A tryptophan, set in a helix rich in serine, threonine and glutamate, marked the binding site on the target, a prevent-host-death family protein from Actinomycetes. The binder was a 92-residue minibinder.

Target sequence: MALAADFPYRTRRSSDLSKHSAEVFAEAENHTIMITRRDGEPLVLMSRREADGRARLLDFAAHLITATIDSDGTFAERLTKAFPWMLALSPADREACAQDLLDAARASFSTEQPHLVLSELTSWKETATAVATGLGNADLQWLDDDETVERP

Starting binder: MSERKRFTRRQLIVLSFSIFRKQIEAAGEGSDEIDEIIEELEESGEDPEVTLKKVQQKLKKRLRDAKSRHEAYAIRALIKFLNHLLRILKRR

Modelled complex:
Amino acid sequence: MALAADFPYRTRRSSDLSKHSAEVFAEAENHTIMITRRDGEPLVLMSRREADGRARLLDFAAHLITATIDSDGTFAERLTKAFPWMLALSPADREACAQDLLDAARASFSTEQPHLVLSELTSWKETATAVATGLGNADLQWLDDDETVERP
Amino acid sequence: MSERKRFTRRQLIVLSFSIFRKQIEAAGEGSDEIDEIIEELEESGEDPEVTLKKVQQKLKKRLRDAKSRHEAYAIRALIKFLNHLLRILKRR
Repeated sequence: MALAADFPYRTRRSSDLSKHSAEVFAEAENHTIMITRRDGEPLVLMSRREADGRARLLDFAAHLITATIDSDGTFAERLTKAFPWMLALSPADREACAQDLLDAARASFSTEQPHLVLSELTSWKETATAVATGLGNADLQWLDDDETVERP
Repeated sequence: MSERKRFTRRQLIVLSFSIFRKQIEAAGEGSDEIDEIIEELEESGEDPEVTLKKVQQKLKKRLRDAKSRHEAYAIRALIKFLNHLLRILKRR
């Protein structure tokens, strides 16, 4: 997939890495930079966070493809196989989660902004964790709206 | 056994943000907003739902001012997490 080729990069020459290194590194923290060379393949400079985000987006895409290819169950049920923490969510929330992830994935791929789907993935995963620890279960072990104690 | 420490609603909410904080820090992002939320939940005498709604408005303003994709990622995830928590808290 040529995601990088669909969006403009900031461009620097390889000599800028030696002559203007601090400026280039500061720029690379928030932008993907193409480093041109006189007689070689241009290179790409990006922050570790950006590279990790792109890798996570590709990993998510693989799970999405797998869920699409399988023929058993709804899309939400298939996606739950890839993300078992979704089992902590209600059936209605699993459907909402799957739809949100699909919508965010479309936006992330078309704009090359992995943070869109990664934000959705993080928020839903931590919601499922909160439910699993008991936050939504007022009928078991939960003090109903009781503010008896916070820290001393 | 049944007399073991029971978690209050506020304590579970604080725990949820503490876990979220660890995930954001592992991704290399700042967590100042989460620290502020935890502080306010622990210091305020208000219903936690009221505190979370106030924090949500602050976060929406900060999202508009985000300077990078990574800053926006953390704030956006936190806002959506807040929305989910508020919905769960209202089910009672």

All structures and binding effects came from computed models of the complex, not from measurement.

At the start, binder helices 1 and 4 lay against the target from H115 to L135, while the binder's E29, R69 and H70 met a charged patch at target R49 and E50. Each step made one or more swaps in the template, meaning the best binder so far.

Step 1 combined F7→N, L85→F and I88→D, and predicted binding went down. Binder I88 had rested on target L135, while F7 and L85 had only grazed the target. The variant could not be placed reliably. A carboxylate beside leucine was a plausible cause, but no swap was tested alone.

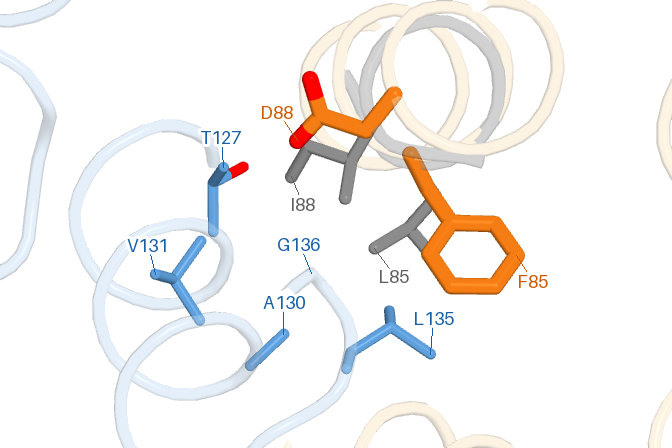
L85→F and I88→D, laid onto the earlier pose near target A130, V131 and L135, with old side chains gray, new ones orange and target residues blue. Throughout, dashed lines are the polar contacts of just the one model drawn; only those that persist from model to model count as bonds in the text.

Carrying T8→A and R92→Q, the binder of step 2 was predicted to hold the target more strongly than the template did. Position 8 gave up a faint touch on target W142 and L143. Q92 settled against target G136, where arginine had found no lasting partner, and binder H70 gained a hydrogen bond to target E50. The credit could not be divided, and both swaps entered the template.

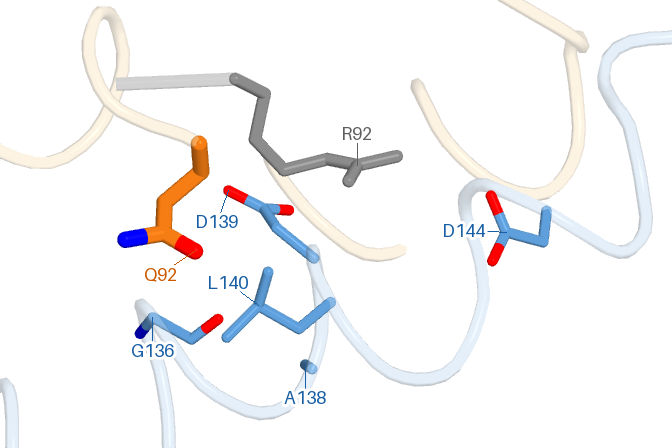
R92→Q with target G136, A138 and D139.

Against that template, H70→Y in step 3 likely won on modelled binding. Tyrosine kept histidine's contact with target R49 and its hydrogen bond to E50, and also reached target N30. The larger ring presumably covered this patch better, although binder E29 stopped packing against R49. The swap was kept.

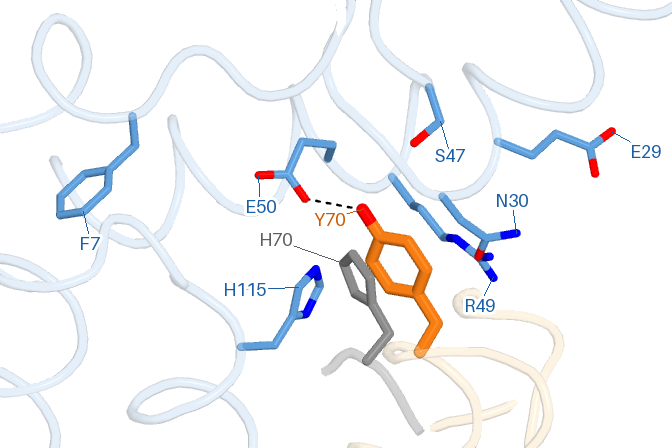
H70→Y with target N30, R49 and E50.

In the calculations for step 4, K80→D appeared to compromise binding. Lysine had formed a salt bridge with target E120. Aspartate put a negative charge beside that glutamate, and the binder shifted, probably because attraction had become repulsion. K80 stayed.

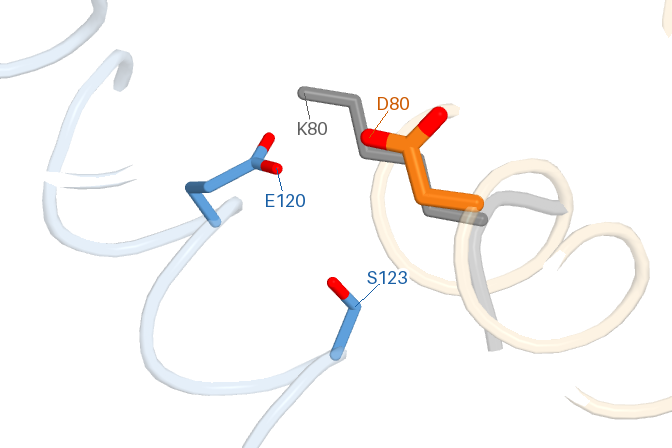
K80→D with target E120 and S123.

For Y73→R in step 5, the computed result was far weaker binding. Tyrosine had leaned on target H115, with a backbone hydrogen bond to S119, whereas arginine left the binder without a dependable placement. A long, positive side chain may have been unwelcome near H115, where binder R69 already sat. The swap was dropped.

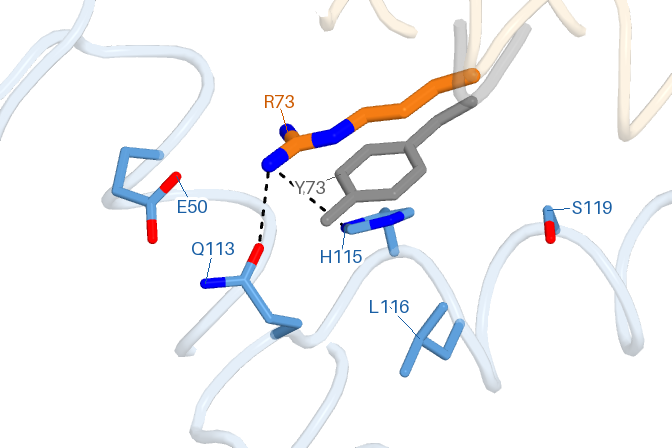
Y73→R with target Q113, H115 and S119.

Step 6 made R9→Y, and predicted binding fell. Arginine had no persistent partner in the template. Tyrosine lay against target L135 and L140, and binder S2 and K5 gained a hydrogen bond and a salt bridge, respectively, to target D144. These added contacts did not explain the loss, and R9 remained.

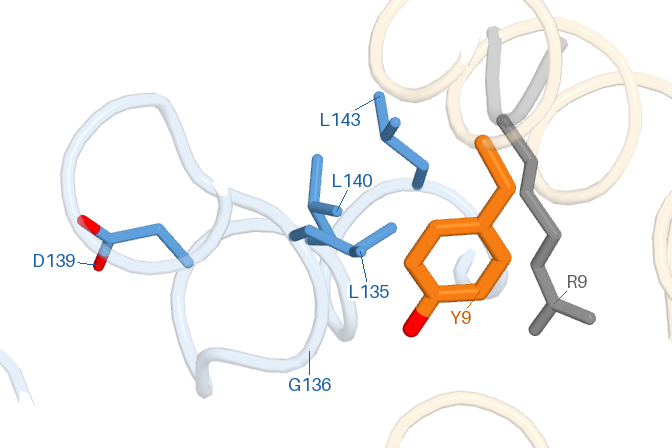
R9→Y with target L135, D139 and L140.

With L12→T in step 7, the modelled interaction was weaker than the template's. Leucine had packed against target L135. Threonine touched both G134 and L135, but the binder moved, bringing its I13 onto target L135 and its S16 onto A130. The short, polar side chain was perhaps a poorer partner for the target's leucine. L12 was retained.

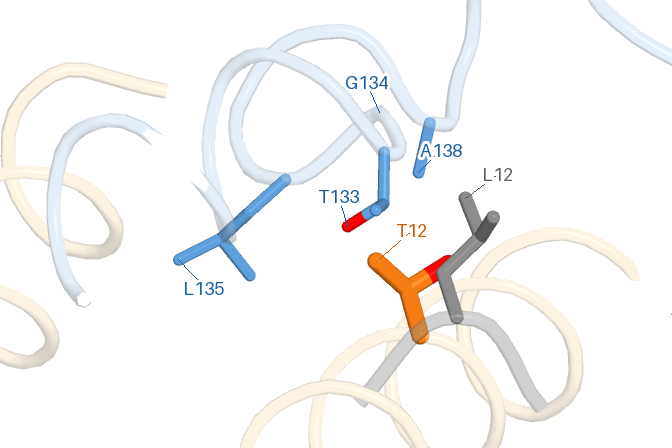
L12→T with target T133, G134 and L135.

Set against the template, F81→M in step 8 likely lost heavily on predicted binding. The phenyl ring had spanned target S123, E126 and T127, and with methionine no convincing complex emerged. Both side chains are hydrophobic, which suggested that the ring's flat, rigid shape mattered. F81 stayed.

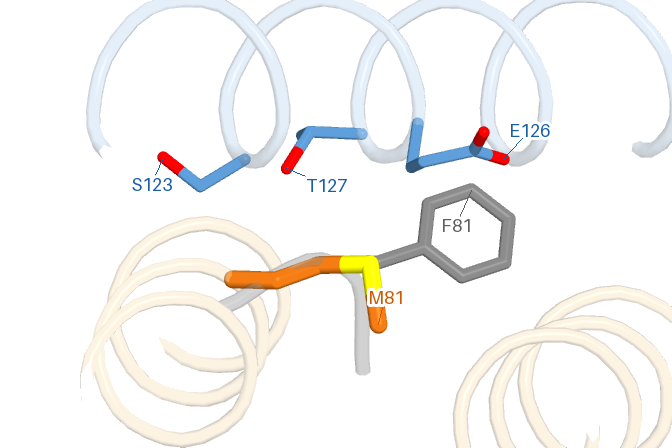
F81→M with target S123, E126 and T127.

According to the models, Y73→A in step 9 appeared to boost binding. Alanine preserved the contact with target H115 and the backbone hydrogen bond to S119, so neither had required the ring. Binder S16 gained a contact with target A130, while binder Q23 eased off E126. A small, neutral side chain may have let the helix seat better than tyrosine or arginine did. A73 joined the template.

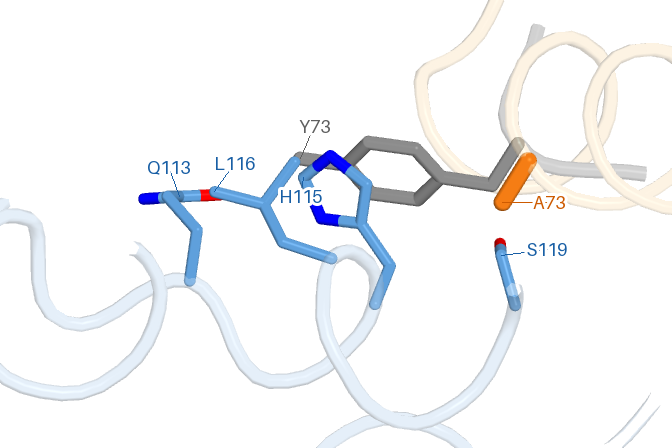
Y73→A with target H115, L116 and S119.

Computed for S16→T in step 10 was much weaker binding. Serine and threonine both sat against target A130, so the contacts offered no explanation. The extra methyl group might have crowded the interface, or its branching might have strained the helix. S16 was retained.

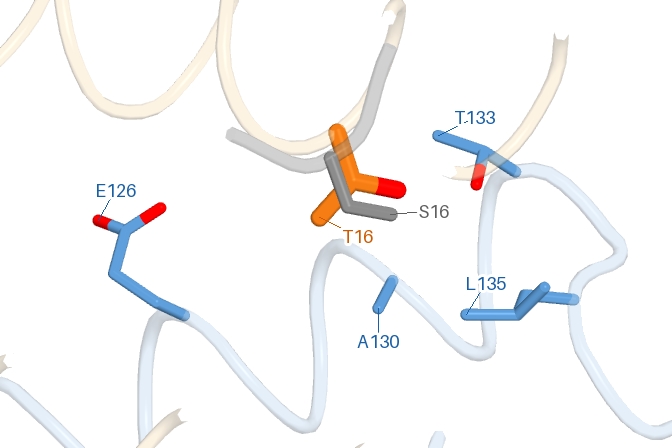
S16→T with target E126, A130 and T133.

Step 11 made K5→E, and expected binding went down. Lysine had only brushed target L140. Glutamate found no stable contact, and the binder took a different pose. Repulsion from the target's aspartate-rich tail was one possible reason. The template kept K5.

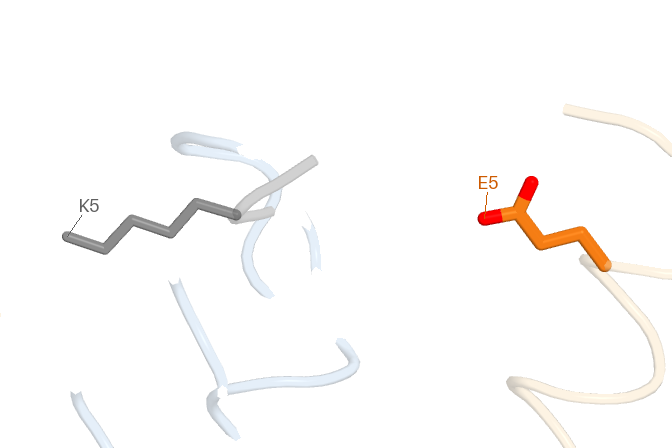
K5→E, with the old binder laid onto the new pose and no target residue near enough to draw.

Carrying Q56→R, the binder of step 12 roughly matched the template in predicted binding. Neither side chain, on helix 3, engaged the target in a lasting way. The swap was not adopted.

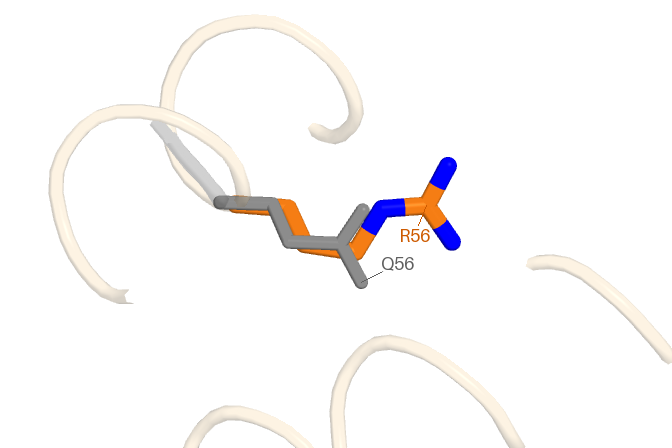
Q56→R, with no target residue near enough to draw.

Against the template, F7→E, Q23→H and H84→N in step 13 likely won on computed binding. Position 7 had no regular partner before or after. H23 packed and hydrogen-bonded with target E126, which glutamine had scarcely reached. N84 kept histidine's contacts with target W124 and T127 and added a hydrogen bond to T127.

Nearby, binder K80 gained a salt bridge to target D100 and a contact with S123, and binder A77 gained a backbone hydrogen bond to S123. In exchange, binder S16 left A130, F81 left S123, and A73 lost its bond to S119. Better polar pairing plausibly drove the gain, though no single swap could be credited. All three were carried forward.

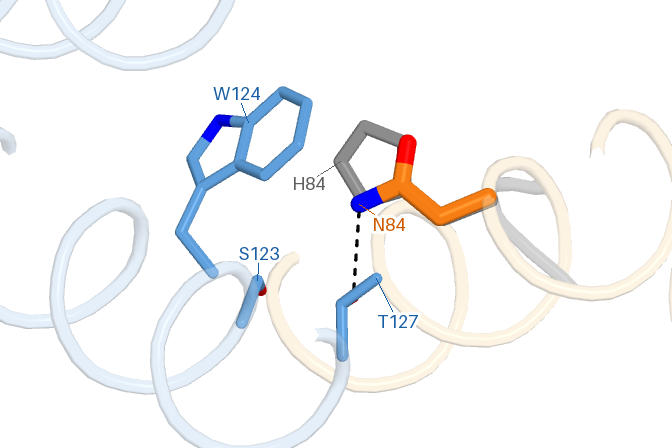
H84→N with target S123, W124 and T127.

In the predictions for step 14, L15→K appeared to be neutral. Leucine had made no sustained contact and lysine merely skimmed target T133, consistent with a position at the rim. L15 stayed.

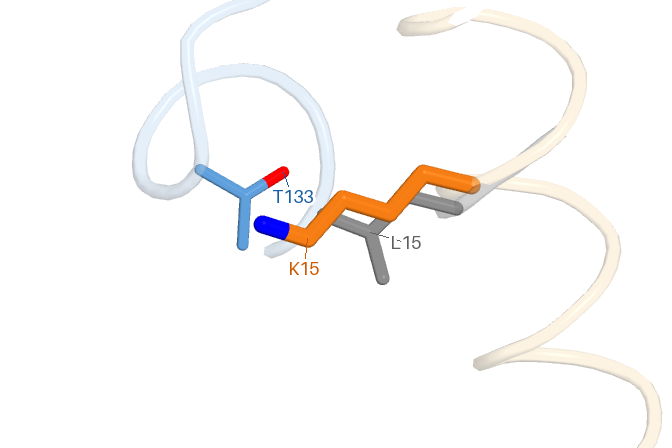
L15→K with target T133.

For K5→E, R6→K and I79→T in step 15, computation gave far weaker binding. In this template K5 formed a salt bridge with target D139, which glutamate lost. Positions 6 and 79 had no steady partners in either design. The charge reversal was the likeliest cause, given step 11, although the other swaps could have deepened the loss. None was kept.

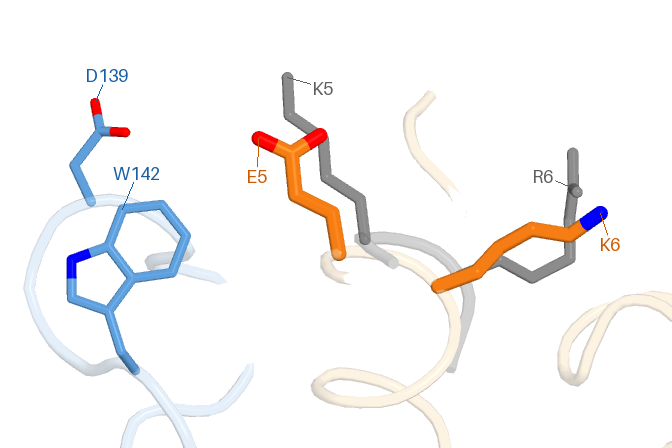
K5→E and R6→K with target D139 and W142.

The best design came from step 13 and was predicted to bind far better than the start. It carried F7→E, T8→A, Q23→H, H70→Y, Y73→A, H84→N and R92→Q.

Final binder: MSERKREARRQLIVLSFSIFRKHIEAAGEGSDEIDEIIEELEESGEDPEVTLKKVQQKLKKRLRDAKSRYEAAAIRALIKFLNNLLRILKRQ

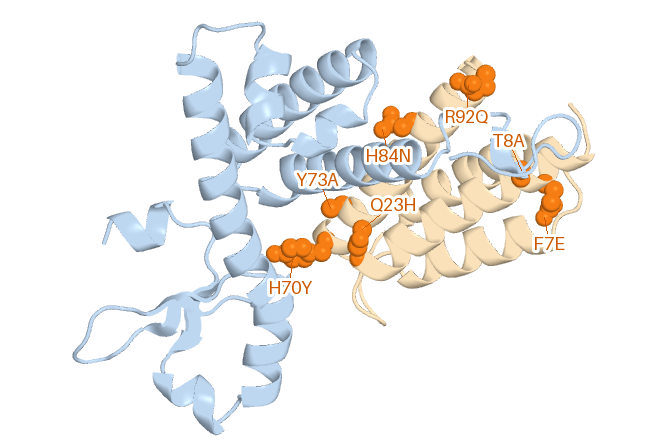
The whole final complex, with the target pale blue, the binder pale orange and side chains that differ from the start as orange spheres.

The predictions favored a binder with aromatic F20 and F81 against the target helix around E126, and leucines at 12, 85 and 89 around target L135. Complementary charges framed this core: binder K5 with D139, E29 with R49, R69 with E50, K80 with D100 and E120, and R87 with D93. The models also preferred tyrosine at 70, small residues at 16 and 73 and, within combined swaps, hydrogen-bonding side chains at 23, 84 and 92. They disfavored acids at 5, 80 and possibly 88, arginine at 73, tyrosine at 9, threonine at 12 or 16, and methionine in place of the ring at 81.